Interviewer: How does an antibody hold a site where nonpolar helix side chains lie among charged ones, beside a loop offering both backbone hydrogen bonds and greasy surface? That is the problem posed by this bacterial DUF1844 domain-containing protein.

The target sequence is: MSDKQPQMDLFQGLIVSLAAGVMQHLGKTLNPVTNKVEKNLPAAQATIDMLDMLAEKTKGNLSASEEKLLKGVLAELKLNYVETLNEKGASDDEPEAPKADASTESAD

The starting antibody Fv is: VH: QVQLQQSGPRLVRPSQTLSLTCAISGDSIDRFFRARSWIRQSPSRGLEWLGRTYGFYSGWNDYAVSVKSRITVNPDTSRNQFTLQLNSVTPEDTALYYCARGLGNSTPKGLAYWGQGTLVTVSS VL: QSALTQPASVSGSPGQSITISCTGTSSDVVVLEYVSWYQQHPDKAPKVLLYDVSKRPSGVSSRFSGSKSGNTASLTISGLQAEDQADYHCSSIASGNIRVFGGGTKLTVL

Co-folded model of the target and the binder:
């Protein structure tokens, strides 16, 4: 992860850090210690549960931008969790690589 | 249908900043963890991955070691685009530049969608 | 120099099978479980042929197959055809969550 901290408040930093951990536990990025792609679905679920708890405990106490961030991150993490659980990485949200796109048509 | 359309100048002077834009259609830059990358190709280096952004948090960006001190990749959600900035260019930065998007939300997987390519010459 | 090594060129006759290798160096910690392969015709952008070693996107001919053994991934093209003449690139993730490409292989048909 590269650095963006000077522009973030502590709440945003916490949410972003937890989200990065979930994506690592879903095997969506390398584990920086092992340099391996590793899945730990129980840890991913536990971290998503922590974010859900934060959403509940902070209800009514977030700025509009903080609330938008937390809700958006939670929605995306839950989508990614379900995709990983179902092994449907090449399903509805993963387009067919060569057929649909501007860069891939070998048609002359 | 996801399409990537590149734009930007084709001639840049040494020591200046190379800036390229990749516009996305059929997909949203707001989709979290859909990595958007820049790659370049030259006869001497072949294909060279430069860096990626994951969307609205540029602090999560990953960059190739060879360009890390000079590169920035920025998402632009208002225009559904992402940009490459490469500072302090030299003639060694002359290459055919591509933008690309990965397969789904998984960074380890390959690059499914590619822009049309922009040949950038760095010359005085 | 490249973290993934490919032969510079291979050739074959129509109807034959050919294999292009992609070997990682131990110093780069390249994760070959996620190797992807790209075909590139002259003046065109690369087109993904395989990902995750052997998975084929919809619309890619079953003549293209992939495998991995040890620190080497392989692309096999069976029933070689004239339109297969192109450059072929392998790629994967490596240490530091960066992406690397092999040097590319020029396939000549006939």
């Amino acid at each position: 992860m590269s650095d963006k901290q000077p522009q973030m408040d502590l709440f945003q930093g916490l949410i972003v850090s937890l989200a990065a951990g979930v994506m690592q536990h879903l095997g969506k990025t390398l584990n920086p210690v092992t340099n391996k792609v590793e899945k730990n679905l129980p840890a991913a679920q536990a971290t998503i549960d922590m974010l859900d708890m934060l959403a509940e405990k902070t209800k009514g106490n977030l700025s509009a931008s903080e609330e938008k961030l937390l809700k958006g991150v939670l929605a995306e993490l839950k989508l990614n969790y379900v995709e990983t659980l179902n092994e449907k990485g090449a399903s509805d949200d993963e387009p067919e690589a060569p057929k649909a796109d501007a860069s891939t048509e070998s048609a002359d | 249908q996801v399409q990537l359309q590149q734009s930007g100048p084709r001639l840049v002077r040494p020591s200046q900043t190379l800036s390229l834009t990749c516009a996305i259609s059929g997909d949203s830059i707001d989709r979290f963890f859909r990595a958007r990358s820049w790659i370049r190709q030259s006869p001497s280096r072949g294909l060279e991955w430069l860096g990626r952004t994951y969307g609205f948090y540029s602090g999560w960006n990953d960059y190739a070691v060879s360009v890390k001190s000079r590169i920035t990749v920025n998402p632009d959600t208002s225009r559904n685009q992402f940009t490459l900035q490469l500072n302090s260019v030299t003639p060694e930065d002359t290459a055919l530049y591509y933008c690309a998007r990965g397969l789904g939300n998984s960074t380890p997987k390959g690059l499914a969608y590619w822009g049309q390519g922009t040949l950038v010459t760095v010359s005085s | 120099q490249s973290a993934l090594t490919q032969p510079a060129s291979v050739s074959g006759s129509p109807g034959q099978s050919i294999t292009i290798s992609c070997t990682g160096t131990s110093s780069d910690v390249v994760v070959l479980e996620y190797v992807s392969w790209y075909q590139q015709h002259p003046d065109k952008a690369p087109k993904v042929l395989l990902y995750d070693v052997s998975k084929r996107p919809s619309g890619v001919s079953s003549r293209f197959s992939g495998s991995k053994s040890g620190n080497t991934a392989s692309l096999t093209i069976s029933g070689l055809q004239a339109e297969d003449q192109a450059d072929y690139h392998c790629s994967s993730i490596a240490s530091g969550n960066i992406r690397v490409f092999g040097g590319g292989t020029k396939l000549t048909v006939l």

Designer: All structures here are modelled, and all binding effects are predicted from them, not measured. Binder residues carry HC or LC, for heavy or light chain, and the rest are the target's. Numbering is sequential along each chain.

Initially, HC Phe56, HC Tyr57 and HC Trp60 lie against the helices, while HC Thr107, HC Pro108 and the light chain meet the loop from Lys28 to Val37. Each trial is compared with the template, the best design so far.

Interviewer: What comes of histidine in place of HC Arg34, isoleucine in place of HC Trp60 and asparagine in place of HC Leu103?

Designer: A predicted loss, so the template stays. The broad tryptophan ring covers Val16, Ala19 and Ala20, whereas isoleucine holds only Val16. HC Arg34's contact with Asp93 and HC Leu103's with Glu94 also disappear. Reduced packing is a plausible cause, but this trial cannot single out a mutation.

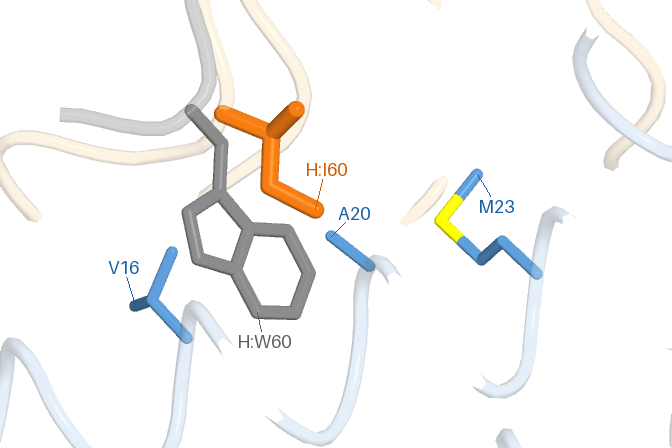
Isoleucine in place of HC Trp60 near Val16, Ala20 and Met23, with the old side chain gray, the new one orange and target residues blue. These views use one predicted model apiece and draw its polar contacts as dashes; only those that persist from model to model count as bonds in the text.

Interviewer: And phenylalanine in place of HC Tyr57, leucine in place of HC Trp60 and valine in place of LC Ser95?

Designer: That variant ranks about level and is not kept. Phenylalanine retains Val16 and Leu69 but leaves Met8, and leucine still reaches Val16 and Ala20. Valine, lacking a hydroxyl, rests against Asn35 where serine made a hydrogen bond. Much of the helix coverage survives, which may explain the tolerance.

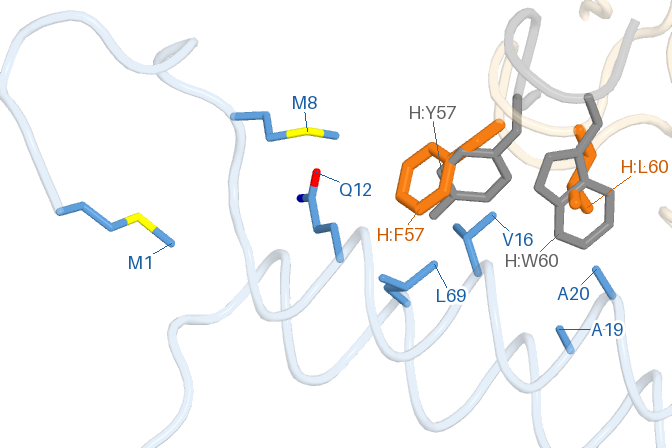
Phenylalanine in place of HC Tyr57 and leucine in place of HC Trp60, with Met8, Val16, Ala20 and Leu69.

Interviewer: How about serine in place of HC Phe32, arginine in place of HC Tyr113 and leucine in place of LC Tyr34?

Designer: It is a poorer predicted binder and is set aside. Serine only grazes Glu76, where the phenyl ring packed. Arginine gains a salt bridge to Glu94, and leucine preserves the contact with Val37. As the pose shifts, HC Tyr57 leaves Met8 and HC Thr107 loses a hydrogen bond to the Lys28 backbone. The new charge pair apparently cannot offset those losses.

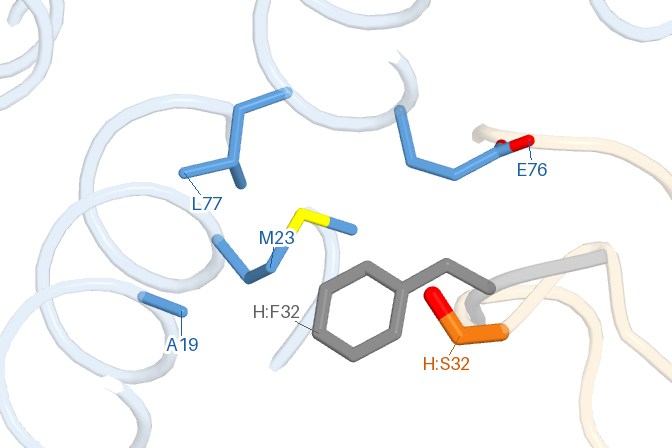
Serine in place of HC Phe32, with Ala19, Met23, Glu76 and Leu77.

Interviewer: What does aspartate in place of LC Ser58 do?

Designer: The ranking hardly moves, and the template stands. Serine merely brushes Glu96, and aspartate brushes Ala97, so this position seems peripheral. Elsewhere, HC Trp60 slips off Ala19 and HC Thr107 loses that same hydrogen bond, without evident cost.

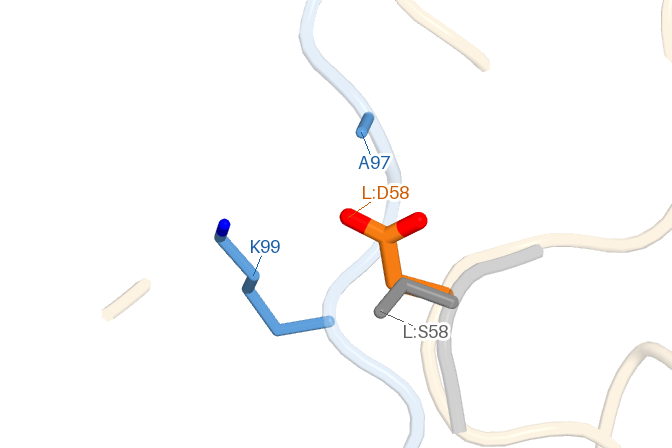
Aspartate in place of LC Ser58, with Ala97 and Lys99.

Interviewer: Take leucine in place of HC Ser58, threonine in place of HC Gly59 and tyrosine in place of HC Trp60.

Designer: There is no predicted gain or loss, so none carries forward. HC positions 58 and 59 make no lasting target contact before or after. Tyrosine keeps Val16 and Ala20 while giving up Ala19, as leucine did, suggesting that this patch does not require a full tryptophan.

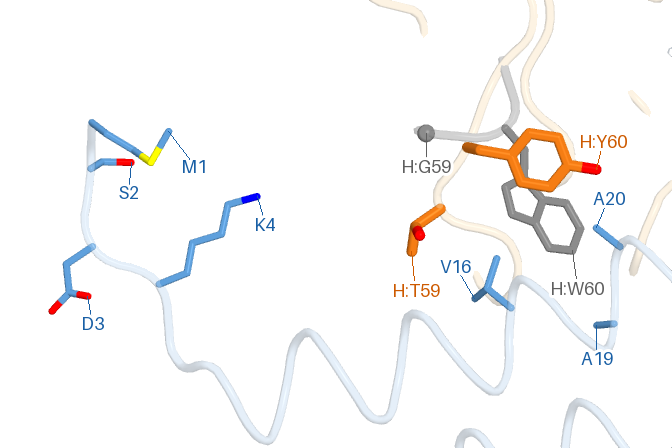
Tyrosine in place of HC Trp60 and threonine in place of HC Gly59, with Val16, Ala19, Ala20 and the target's N-terminal residues.

Interviewer: What about histidine in place of HC Arg34 alone?

Designer: It ranks with the template, which is retained. The Asp93 contact goes, HC Tyr57 moves from Met8 to Gln12, and HC Tyr113 meets Pro98. The first trial's loss therefore probably involves its other mutations, or their combination with this one.

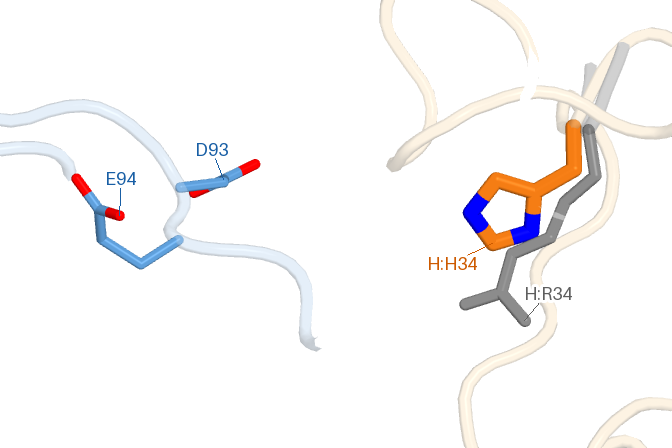
Histidine in place of HC Arg34, with Asp93 and Glu94.

Interviewer: And lysine in place of HC Tyr113?

Designer: Predicted binding is much the same, so tyrosine stays. It only skims Pro95, and lysine finds no stable partner despite the acidic residues in the target's tail. HC Trp60 meanwhile exchanges Ala19 for Met23. An opposite charge nearby does not guarantee a salt bridge.

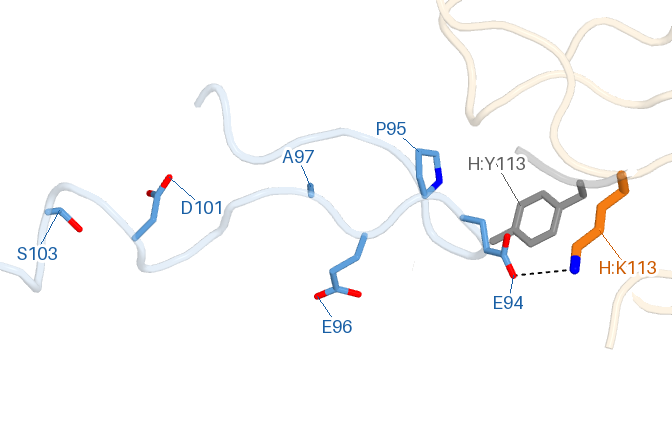
Lysine in place of HC Tyr113, with Glu94, Pro95, Glu96 and Asp101.

Interviewer: What happens with valine in place of HC Thr107?

Designer: It is predicted to bind more tightly and becomes the template. This residue, in the third heavy-chain binding loop, keeps its backbone-to-backbone hydrogen bond with Lys28. Valine resembles threonine in shape but has a methyl for the hydroxyl, and it trades the additional bond to the Lys28 backbone for packing against Thr29. Nonpolar contact may be worth more here, since a hydroxyl must shed water to bond. The gain comes even though HC Tyr57 leaves Met8 and HC Pro108 leaves Lys28.

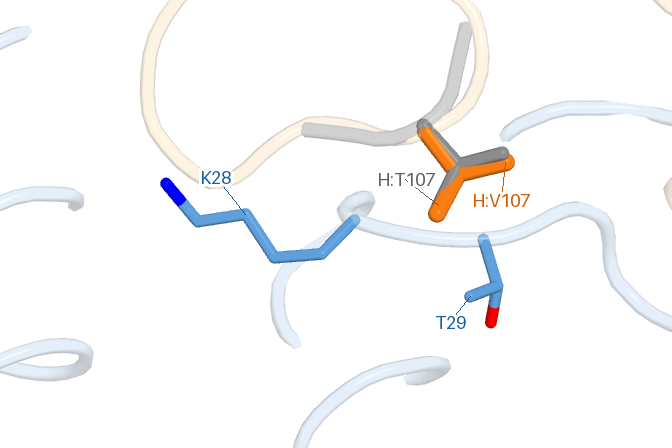
Valine in place of HC Thr107, with Lys28 and Thr29.

Interviewer: Next door, what about leucine in place of HC Pro108?

Designer: That is a better predicted binder, and leucine joins valine in the template. Proline touches only Val37, while leucine spreads across Lys28, Thr29, Leu30 and Val37. Its longer, branched side chain seems to fill the target loop better. Removing proline's ring may also let the backbone adjust: HC Ser106 now lies against Lys28 and hydrogen-bonds to its backbone. Farther away, HC Tyr57 picks up Leu69.

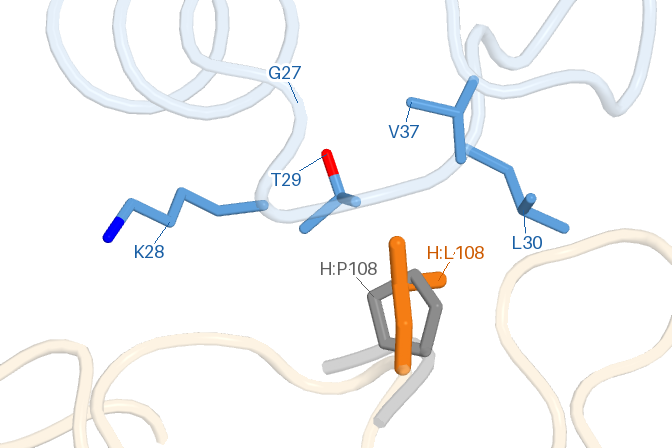
Leucine in place of HC Pro108, with Lys28, Thr29, Leu30 and Val37.

Interviewer: How does glutamate in place of HC Tyr113 fare?

Designer: About equal by the score, and it is not adopted. In this template tyrosine rests on Asp93, whereas glutamate has no persistent contact. In the shifted pose, the HC Ser58 backbone bonds to Gln12 and HC Trp60 reaches Met23. With neither lysine nor glutamate changing the ranking, HC Tyr113 appears to contribute little.

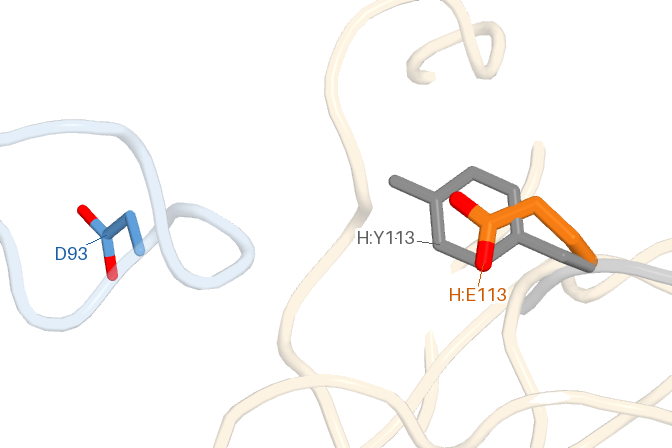
Glutamate in place of HC Tyr113, with Asp93.

Interviewer: Consider valine in place of HC Phe32, methionine in place of HC Phe33 and lysine in place of HC Ala112.

Designer: They roughly tie with the template, which stays. HC Phe32 covers Gly72, Val73 and Glu76, and valine keeps only Glu76. HC Phe33 spans Ala19, Met23, Glu76 and Leu77, and methionine keeps only Met23. Neither alanine nor lysine engages the target steadily. The contacts do not explain why so much packing can go without a penalty.

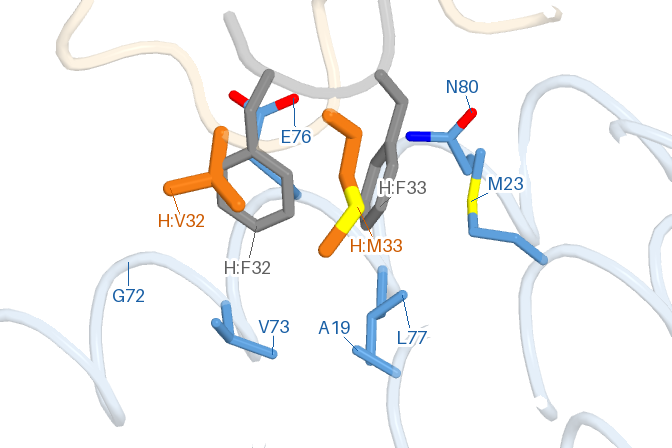
Methionine in place of HC Phe33 and valine in place of HC Phe32, with Met23, Val73, Glu76 and Leu77.

Interviewer: And serine in place of HC Asn105?

Designer: The prediction is essentially unchanged, so asparagine remains. It both touches and hydrogen-bonds to Asn80, while the smaller serine bonds to Lys28, Asn80 and Glu83. Extra hydrogen bonds may bring little when water serves those partners equally well.

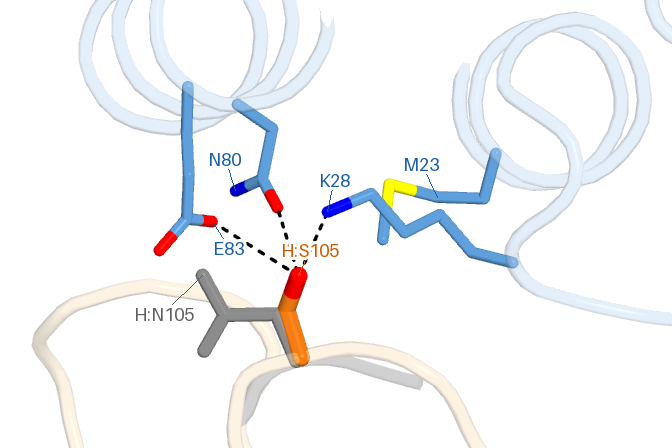
Serine in place of HC Asn105, with Lys28, Asn80 and Glu83.

Interviewer: What of isoleucine in place of LC Leu32?

Designer: It ranks about the same and is left behind. Although this position is in the first light-chain binding loop, neither isomer makes sustained contact with the target, which fits the result.

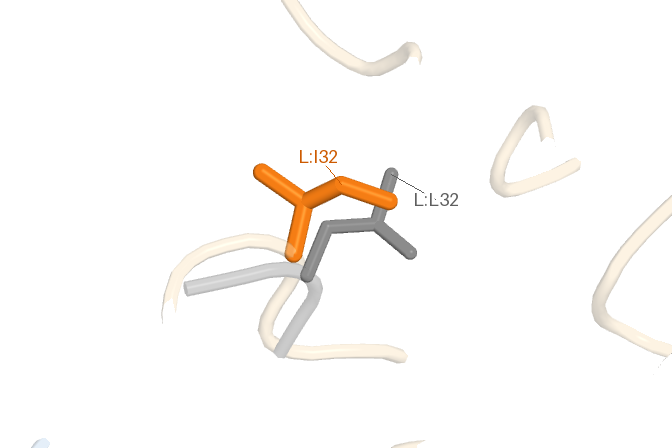
Isoleucine in place of LC Leu32, with no target residue close enough to draw.

Interviewer: What follows from isoleucine in place of HC Arg34, tryptophan in place of HC Arg36 and valine in place of HC Tyr57?

Designer: A predicted gain, and all three enter the template. HC positions 34 and 36 have no consistent target contact before or after. Tyrosine lay against Gln12 and Leu69, whereas valine sits among Met8, Gln12 and Val16. The pose shifts, bringing HC Phe33 and HC Phe56 onto Val73 and HC Asn105 onto Met23. HC Arg31 loses its salt bridge with Glu76, and HC Trp60 loses Ala19.

The compact valine may let the binder settle against the helices, or replacing the arginines may reshape their loop. No mutation can take the credit alone.

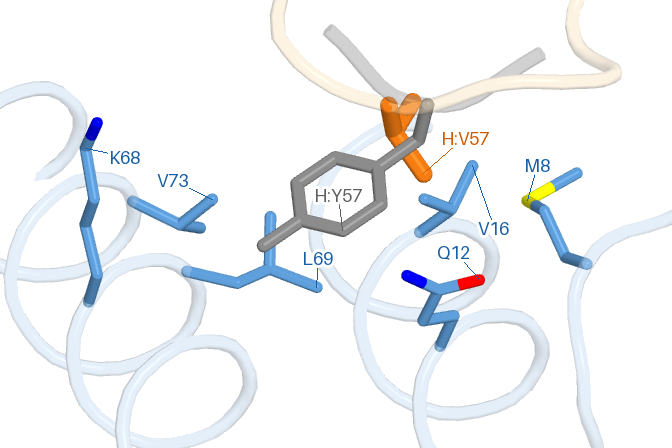
Valine in place of HC Tyr57, with Met8, Gln12, Val16 and Leu69.

Interviewer: And threonine in place of HC Leu108?

Designer: It is predicted to bind more weakly, so leucine stays. Threonine keeps Thr29 but lets go of Lys28, Leu30 and Val37, and the bond from LC Ser95 to Asn35 disappears. New contacts of HC Asn105 with Lys28 and LC Tyr34 with Leu30 apparently do not compensate. Together with proline, this suggests that the position needs nonpolar reach.

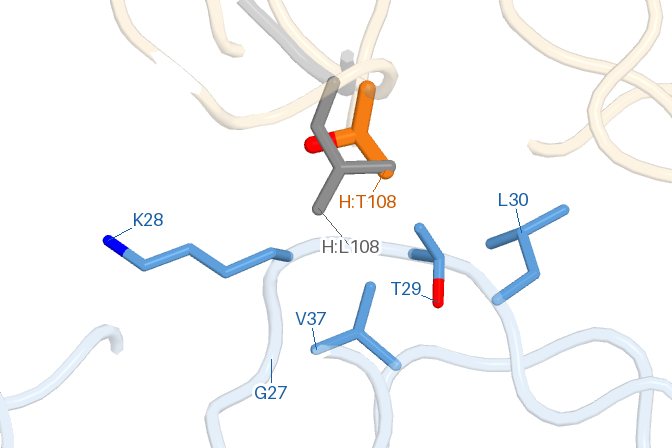
Threonine in place of HC Leu108, with Lys28, Thr29, Leu30 and Val37.

Interviewer: Which design ranks highest overall?

Designer: The one with isoleucine in place of HC Arg34, tryptophan in place of HC Arg36, valine in place of HC Tyr57, valine in place of HC Thr107 and leucine in place of HC Pro108. It ranks far higher than the start, and its interface is predicted with confidence.

Its sequence is: VH: QVQLQQSGPRLVRPSQTLSLTCAISGDSIDRFFIAWSWIRQSPSRGLEWLGRTYGFVSGWNDYAVSVKSRITVNPDTSRNQFTLQLNSVTPEDTALYYCARGLGNSVLKGLAYWGQGTLVTVSS VL: QSALTQPASVSGSPGQSITISCTGTSSDVVVLEYVSWYQQHPDKAPKVLLYDVSKRPSGVSSRFSGSKSGNTASLTISGLQAEDQADYHCSSIASGNIRVFGGGTKLTVL

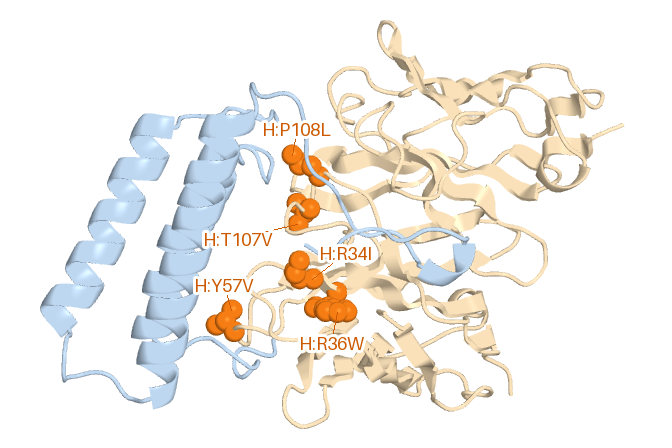
The whole final complex, with the target pale blue, the binder pale orange and side chains that differ from the start as orange spheres.

Interviewer: So what does this target want from a binder?

Designer: The predictions most clearly favor nonpolar side chains against the target loop: HC Val107 on Thr29, with its backbone bonded to Lys28, and HC Leu108 reaching Leu30 and Val37. Around them, LC Val31, LC Tyr34 and LC Ile93 add packing, while HC Asn105, HC Ser106, LC Ser95 and LC Asn97 supply hydrogen bonds.

On the helices, the favored design presents HC Phe32, HC Phe33, HC Phe56 and HC Trp60, with a salt bridge from HC Asp30 to Lys68. Several of those rings can give way to other hydrophobic side chains. The compact HC Val57 is supported only in company with HC Ile34 and HC Trp36.

The predictions argue against proline or threonine at HC position 108 and threonine at HC position 107. Serine at HC position 32 and isoleucine at HC position 60 deserve caution, though each appears only in a combination. Adding charges near the target's acidic tail brings no predicted gain.